# Editing a minibinder against a Burkholderiales transposase

The target is a transposase protein from Burkholderiales, possibly a single domain of it: MKERTLKEIEDEMEKHSKEGNIGKVMDLVDEHGNTFDKMAFACVDGNLGRVIELENLGVNCTDRGFIKAAVKHNQEVIVLHQVKQGASLDEVIEVAKIYENNHILNLAKSRKRDQMGKRK

The starting design is a minibinder of 65 residues: MKKEKEKIETLEIMIEYLSELEEELTDDNNVGILHKIKMAKKYFGVAIEEYIKKIKEEKKKLGLN

Computed backbone of the complex, before any changes:
């Protein structure tokens, strides 16, 4: 696979920024953001394998925008993966309420109850 | 010194404009654009820091003369 990691792109952005090469910085900003667009699409599509590939490039799948994408499109496999990776159950519950997704809402509430049972 | 100050001002204006756009783009359909805005702001800031460094070095040279 020929996709660059976010770290590799960021290192080039820092170099060109310090050199005053703002045009090149903007090209790299575009490449960096396109990687985030790919994660958003993977969350919409329910493509867990692609989510994991993009995580290996450095994209955090737990960002609110990605949670919204997965919840809006009822991708429970992606939501469960996001929670496993550290997504807040409170945030998933909030987003599920916004999109009136009772399936994911009940799933997140059930997970929160299990988590609360382990408290202290 | 004037050129560096002009470049700093231009970048600061761009950062302010990007900040206004960022506040308007909170929809999950804009994840990539929001991220691009954040990266542009960050690395415009790195360039500003370098121009400030240049100005400080020029002032030091003038003060030594």
């Amino acid at each position: 696979m020929k996709e660059r990691t976010l770290k590799e792109i960021e290192d080039e952005m820092e170099k060109h920024s310090k050199e005053g090469n703002i045009g090149k910085v903007m090209d790299l900003v575009d490449e960096h953001g396109n990687t985030f667009d790919k994660m958003a699409f993977a969350c919409v599509d329910g493509n867990l394998g692609r989510v994991i590939e993009l995580e290996n490039l450095g994209v955090n799948c737990t960002d609110r925008g990605f949670i919204k994408a997965a919840v809006k499109h009822n991708q429970e496999v992606i939501v469960l993966h996001q929670v496993k990776q550290g997504a807040s159950l409170d945030e998933v519950i909030e987003v599920a309420k916004i999109y009136e997704n009772n399936h994911i809402l009940n799933l997140a509430k059930s997970r929160k109850r299990d988590q609360m049972g382990k408290r202290k | 010194m004037k050129k560096e100050k002009e470049k700093i001002e231009t970048l600061e204006i761009m950062i302010e404009y990007l900040s206004e756009l960022e506040e308007e783009l909170t929809d999950d359909n804009n994840v990539g654009i929001l991220h691009k805005i954040k990266m542009a702001k960050k690395y415009f800031g790195v360039a500003i820091e370098e121009y400030i460094k240049k100005i400080k070095e020029e002032k030091k040279k003038l003060g030594l003369n």

The site is largely helical. It includes the target's nonpolar Met13, Ile22, Met26, Val29, Phe36 and Phe66, along with polar residues such as Ser17, Lys18, Asp30, His32 and Asn34. The binder meets it mainly with its second helix, while its first helix and the connecting loop contribute at the edges. All structures and binding effects here are computed, not measured.

Each new design is compared with the working design, the best so far, which at first is the starting sequence.

## Design 1

Proline in place of the binder's Gly32, methionine in place of His35 and tyrosine in place of Lys36 are together predicted to be deleterious. Pro32 rests against the target's Phe36 and Asp37, but Met35 loses the hydrogen bond to the target's His32. Tyr36 hydrogen-bonds to the target's Asn34 and Asp37, yet cannot reproduce lysine's salt bridge with Asp30. The lost polar pairings may outweigh the gains, and the working design stays unchanged.

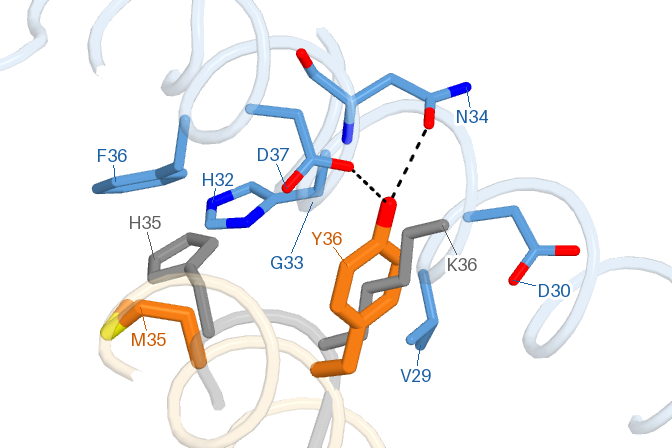
Tyrosine in place of Lys36 and methionine in place of His35 near the target's Asp30, His32 and Phe36, with old side chains gray, new ones orange and target residues blue. Throughout, dashed lines are the polar contacts of just the one model drawn; the description keeps to bonds found in a majority of the models.

## Design 2

This design has valine in place of the binder's Ile33, arginine in place of Ala40 and threonine in place of Tyr51, and is predicted to be strongly deleterious. No reliable bound structure emerges. Of the original residues, only Ala40 sits firmly against the target, at Val29, where a long, charged arginine may be hard to accommodate.

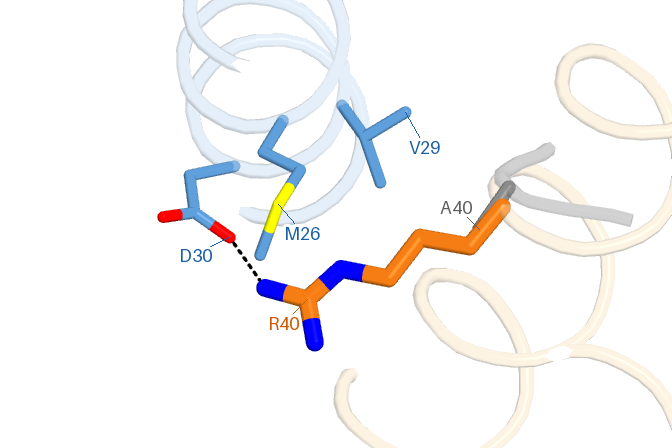
Arginine in place of Ala40, with the target's Met26, Val29 and Asp30.

## Design 3

A strongly deleterious effect is predicted for tyrosine in place of the binder's His35 with histidine in place of Ala47. The binder's placement becomes uncertain. His35 normally bonds to the target's His32, and Ala47 to its Ser17 through a backbone hydrogen bond. Either larger ring could fit poorly.

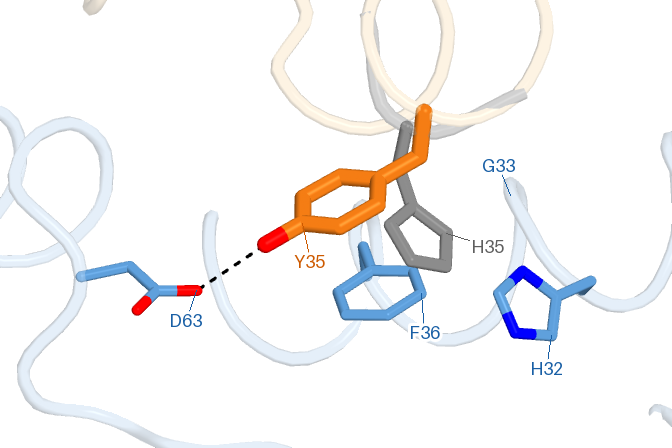
Tyrosine in place of His35, with the target's His32, Gly33 and Phe36.

## Design 4

Histidine in place of the binder's Met39, leucine in place of Phe44 and threonine in place of Tyr51 are predicted to be strongly deleterious as a group. The complex cannot be modelled with confidence. In the working design, Met39 lies against the target's Val29 and His32, and Phe44 covers Ile22 and Met26. Making the first more polar and the second smaller plausibly erodes this hydrophobic contact.

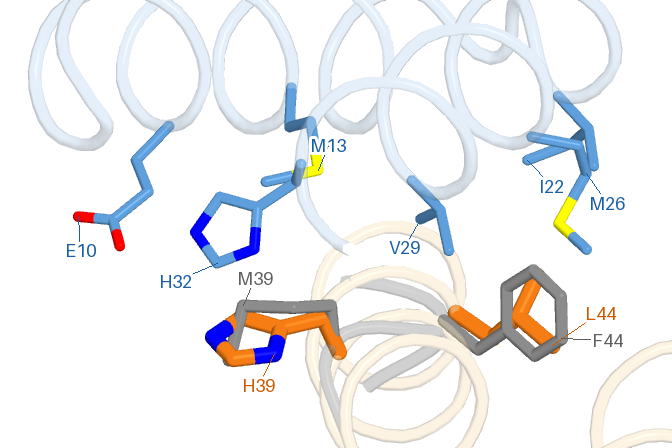
Histidine in place of Met39 and leucine in place of Phe44, with the target's Ile22, Met26, Val29 and His32.

## Design 5

With isoleucine in place of the binder's Val46 and aspartate in place of Glu50, the change is predicted to be deleterious. Position 46 still meets the target's Ser17 and Lys18, and position 50 still meets Lys18, so the contacts do not explain the result. Aspartate's lower preference for helices is one possibility.

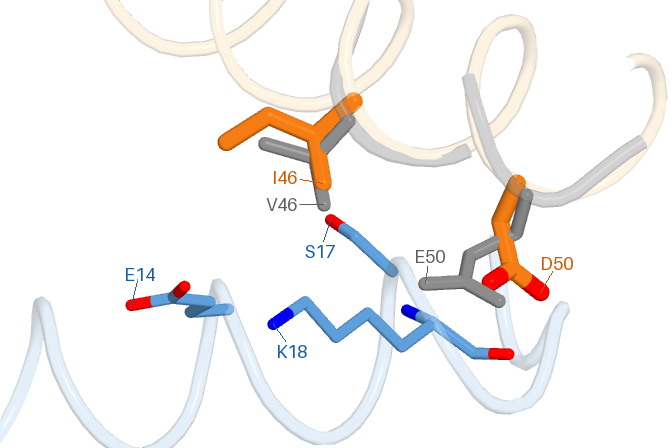
Isoleucine in place of Val46 and aspartate in place of Glu50, with the target's Glu14, Ser17 and Lys18.

## Design 6

Here the binder has valine in place of Leu11, aspartate in place of Gly32 and leucine in place of Lys36, a combination predicted to be strongly deleterious. It yields no dependable binding arrangement. Leucine can make neither lysine's salt bridge to the target's Asp30 nor its hydrogen bond to Asn34, and Asp32 would bring negative charge near the target's Asp37. Either could contribute, as could the shorter side chain facing the target's Ile22 from position 11.

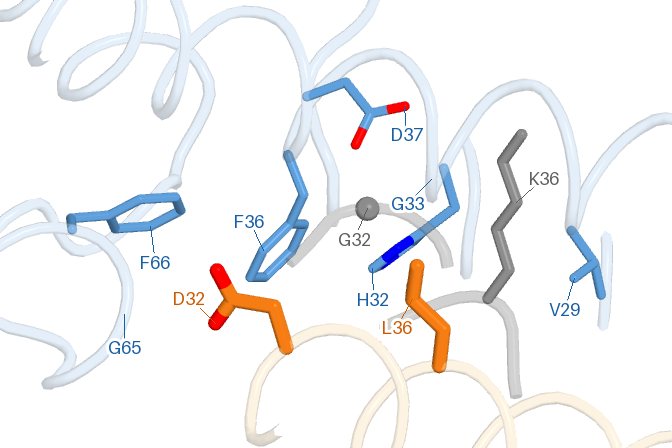
Leucine in place of Lys36 and aspartate in place of Gly32, with the target's Val29, Gly33, Phe36 and Asp37.

## Design 7

Leucine in place of the binder's Ile33, paired with alanine in place of Tyr43, is predicted to be strongly deleterious. Position 33 makes no consistent target contact in either form. Ala43 keeps the backbone hydrogen bond to the target's Ser17 but gives up the ring's contact with Met13, Glu14 and Ser17. That loss is the likelier cause, although an effect of Leu33 on the binder's fold cannot be excluded.

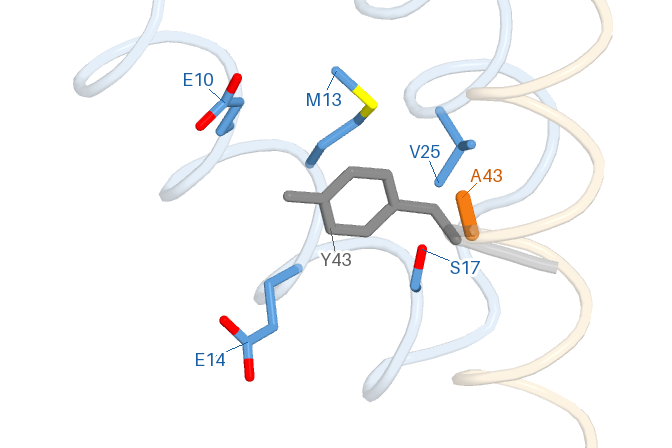
Alanine in place of Tyr43, with the target's Met13, Glu14 and Ser17.

## Design 8

Putting isoleucine in place of the binder's Tyr43 and glutamine in place of Glu50 is predicted to be strongly deleterious. The model finds no convincing position for the binder. Branched isoleucine may be unable to cover the target's Met13, Glu14 and Ser17 as a flat ring does, while glutamine removes a negative charge beside the target's Lys18.

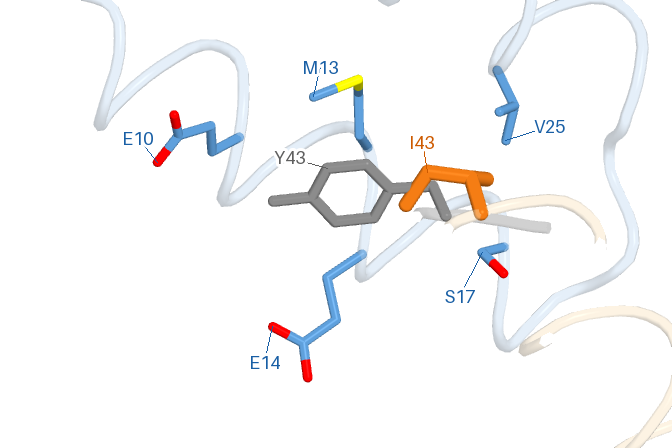
Isoleucine in place of Tyr43, with the target's Met13, Glu14 and Ser17.

## Design 9

For valine in place of the binder's Ala40, threonine in place of Val46 and asparagine in place of Tyr51, the predicted effect is strongly deleterious. There is no trustworthy complex to inspect. Valine adds bulk facing the target's Val29, threonine makes the contact with Ser17 and Lys18 more polar, and asparagine removes a ring that only grazes Gly20. All three new residues also favor helices less than those they replace.

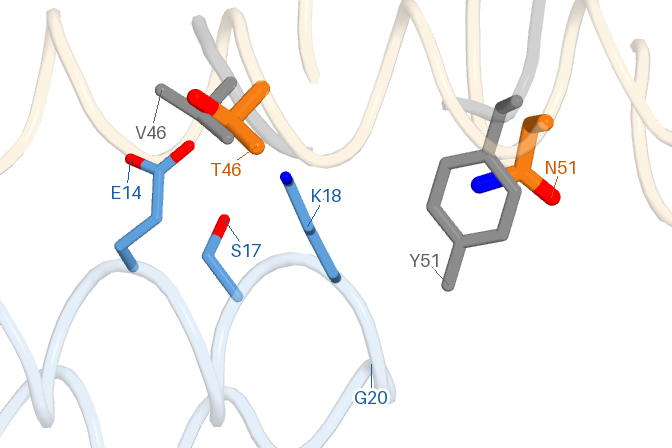
Threonine in place of Val46 and asparagine in place of Tyr51, with the target's Ser17, Lys18 and Gly20.

## Design 10

Methionine in place of the binder's Leu11, asparagine in place of Asp28 and histidine in place of Phe44 are jointly predicted to be strongly deleterious. The bound arrangement is left unresolved. Leu11 and Phe44 both touch the target's Ile22, and Phe44 also reaches Met26, a greasy surface probably ill suited to histidine. Asn28 also removes a loop charge next to the target's Lys68.

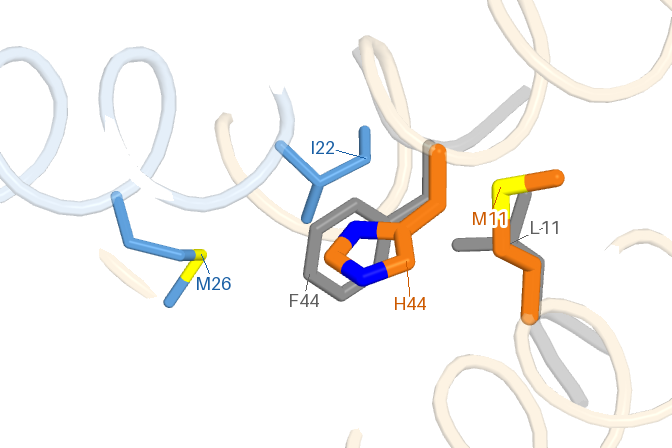
Histidine in place of Phe44 and methionine in place of Leu11, with the target's Ile22 and Met26.

## Design 11

A design with isoleucine in place of the binder's Met39 and methionine in place of Ala47 is predicted to be deleterious. Ile39 keeps the target's His32 but trades Val29 for Met13. Met47 reaches the target's Ser17, Ile22 and Val25, though alanine's backbone hydrogen bond disappears. The binder's Met14 takes over from Leu11 at the target's Ile22, while binder residues Tyr43 and Val46 lose side-chain contact with the target's Ser17 and Lys18, respectively. The helix may sit less well overall.

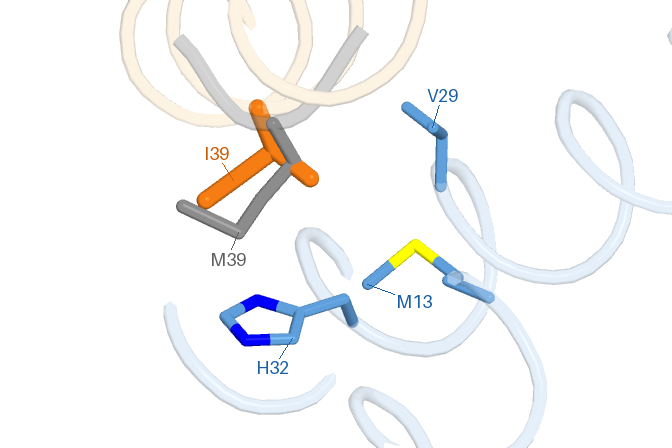
Isoleucine in place of Met39, with the target's Met13, Val29 and His32.

## Design 12

The next edits, asparagine in place of the binder's Leu11, tyrosine in place of Asn29 and phenylalanine in place of Glu50, are predicted to be strongly deleterious. No credible docking results. Asn11 puts a polar group where leucine meets the target's Ile22, Tyr29 enlarges a loop residue with no regular target contact, and Phe50 removes the acid beside the target's Lys18. Their effects cannot be separated.

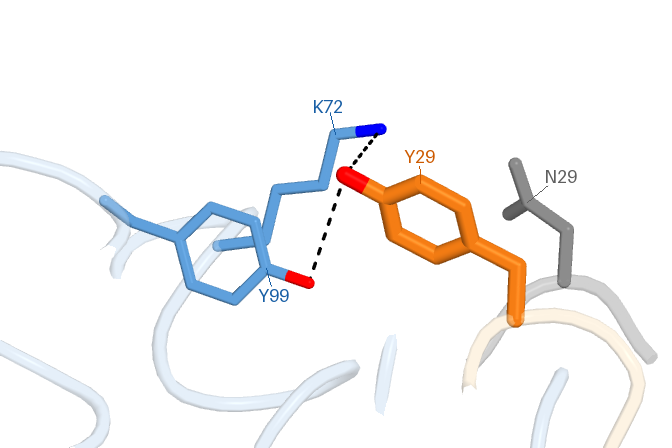
Tyrosine in place of Asn29, with the target's Lys72 and Tyr99.

## Design 13

Aspartate in place of the binder's His35 and isoleucine in place of Ala47 are together predicted to be beneficial. Asp35 retains the hydrogen bond to the target's His32 and the contact with Phe36, and adds a hydrogen bond to the Gly33 backbone. Ile47 gives up alanine's backbone bond but nestles against the target's Ser17 and Ile22.

A short hydrogen-bond acceptor at one end and added nonpolar surface at the other appear to outweigh the losses, which include Tyr43's backbone bond to the target's Ser17 and Val46's contact with its Lys18. Both edits are carried into the new working design.

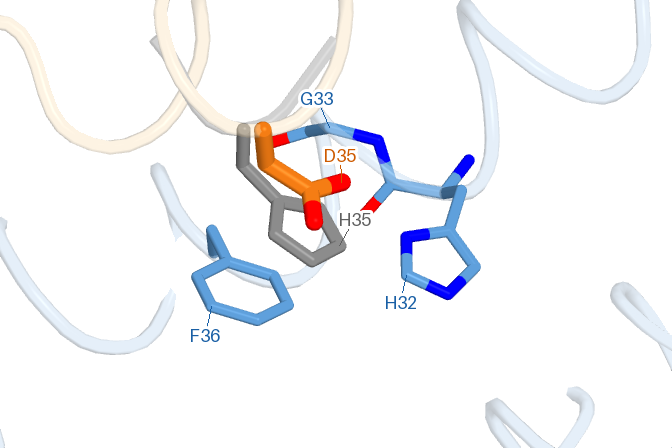
Aspartate in place of His35, with the target's His32, Gly33 and Phe36.

## Design 14

Tyrosine in place of the binder's Asp27, glutamate in place of Asp35 and leucine in place of Lys36 make a design predicted to be strongly deleterious. Loop position 27 only brushes the target's Lys68 either way. The longer Glu35 still bonds to the target's His32 but loses Gly33. Leu36 keeps only the target's Val29, abandoning Asp30, Gly33 and Asn34. Dismantling this polar network probably accounts for the decline, and the working design is retained.

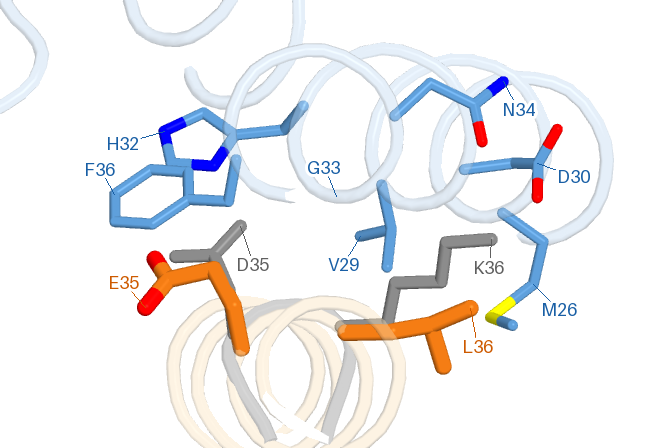
Glutamate in place of Asp35 and leucine in place of Lys36, with the target's Val29, Asp30, His32, Gly33 and Asn34.

## Design 15

The effect of proline in place of the binder's Val31 and isoleucine in place of Val46 is predicted to be neutral. Pro31 keeps the target's Phe66 but loses Gly65, and Ile46 touches Ser17 as valine does. The binder's Tyr43 slips away from that serine. Proline may be tolerated because position 31 lies near the start of the helix. Neither edit is carried forward.

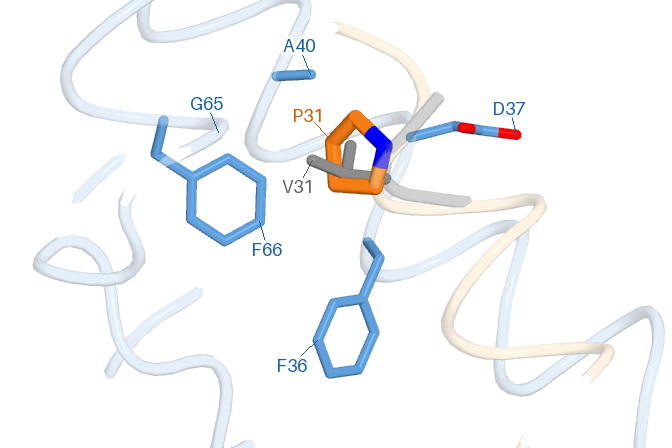
Proline in place of Val31, with the target's Phe36, Gly65 and Phe66.

## Design 16

Combining valine in place of the binder's Gly32 with phenylalanine in place of Tyr43 is predicted to be strongly deleterious. In the working design, Gly32 makes a backbone hydrogen bond to the target's Asp37, and Tyr43 bonds to the target's Glu10 backbone. Both bonds vanish, although Phe43 preserves the ring contacts and Val32 touches the target's Gly33, Phe36 and Asp37. The binder's Asp35 also loosens from Gly33 and its Lys36 loses the bond to Asn34, suggesting that valine crowds this region.

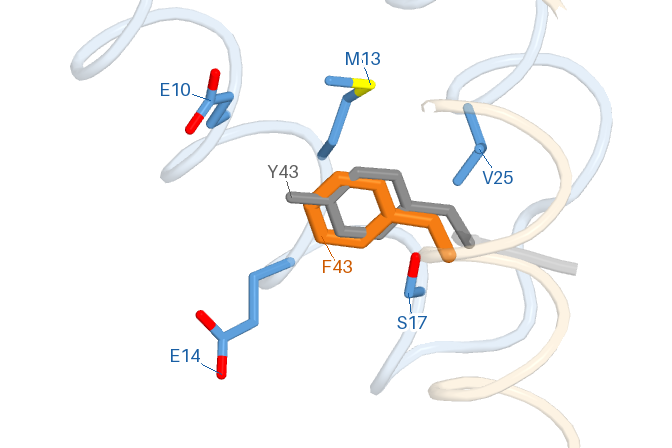
Phenylalanine in place of Tyr43, with the target's Glu10, Met13, Glu14 and Ser17.

## Design 17

With serine in place of the binder's Gly32, isoleucine in place of Val46 and phenylalanine in place of Glu50, the design is predicted to be beneficial. Ser32 hydrogen-bonds to the target's Asp37 and Gly33 backbone, as suits a small hydroxyl side chain. Ile46 reaches the target's Lys18 as well as Ser17, while Phe50 leaves Lys18 for Glu19 and Gly20. The binder's Val31 gains the target's Phe36 and Asp63, and its Ile47 gains Val25, though Asp35 sits less snugly against Gly33.

Ile46 and Phe50 have each appeared in designs that did not improve, so their value may depend on the accompanying edits. All three edits enter the working design.

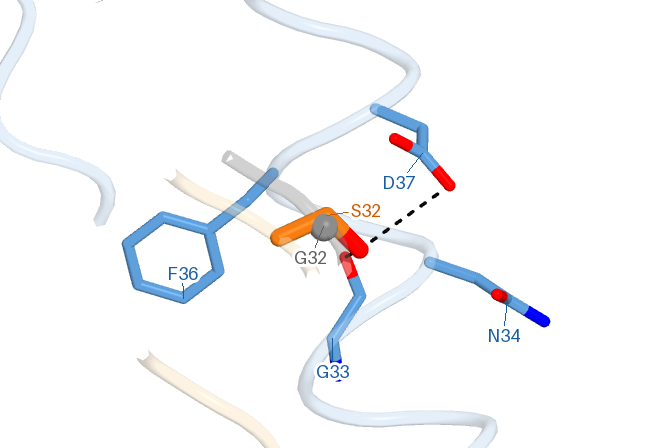
Serine in place of Gly32, with the target's Gly33, Asn34, Phe36 and Asp37.

## The resulting binder

Design 17 is the best overall: MKKEKEKIETLEIMIEYLSELEEELTDDNNVSILDKIKMAKKYFGIIIEFYIKKIKEEKKKLGLN

It carries Ser32, Asp35, Ile46, Ile47 and Phe50, and is predicted to be a large improvement on the start, with a confidently modelled interface. The first helix contributes Thr10 and Met14 against the target's Ile22, Ile13 against its Met26, and Tyr17 bonded to its Asp30. In the loop, the binder's Asp28 forms a salt bridge with the target's Lys72.

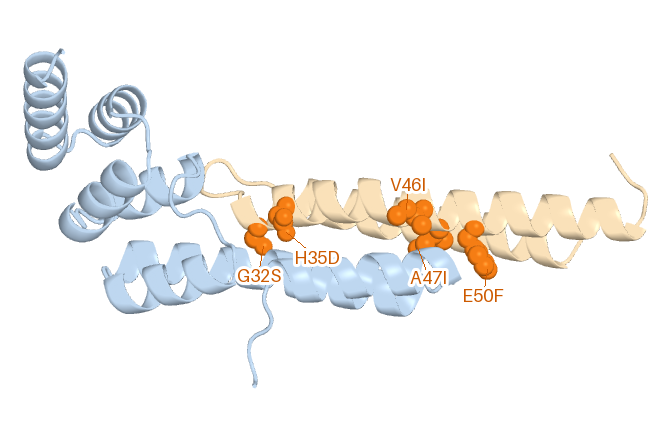
The final complex, with the target pale blue, the binder pale orange and side chains that differ from the start as orange spheres.

## What this target wants

The predictions favor a helix with a polar cluster near its start: a small hydrogen-bonding residue at binder position 32 for the target's Gly33 and Asp37, a short acid at 35 for His32 and Gly33, and lysine at 36 for Asp30 and Asn34. Beside them, a compact nonpolar residue at 31 meets the target's Phe66.

Farther along, they favor methionine at binder position 39, alanine at 40 and phenylalanine at 44 over the target's Val29, Met26 and Ile22, with tyrosine at 43 along Met13, Glu14 and Ser17. Isoleucines at 46 and 47 and phenylalanine at 50 extend the contact across the target's Ser17 to Val25.

The predictions disfavor designs that remove the charge at 36, replace the tyrosine at 43, enlarge position 40, put proline, valine or aspartate at 32, or make positions 11, 39 or 44 polar. Because every design combines edits, these preferences are inferences from combinations, and none is established for a single edit.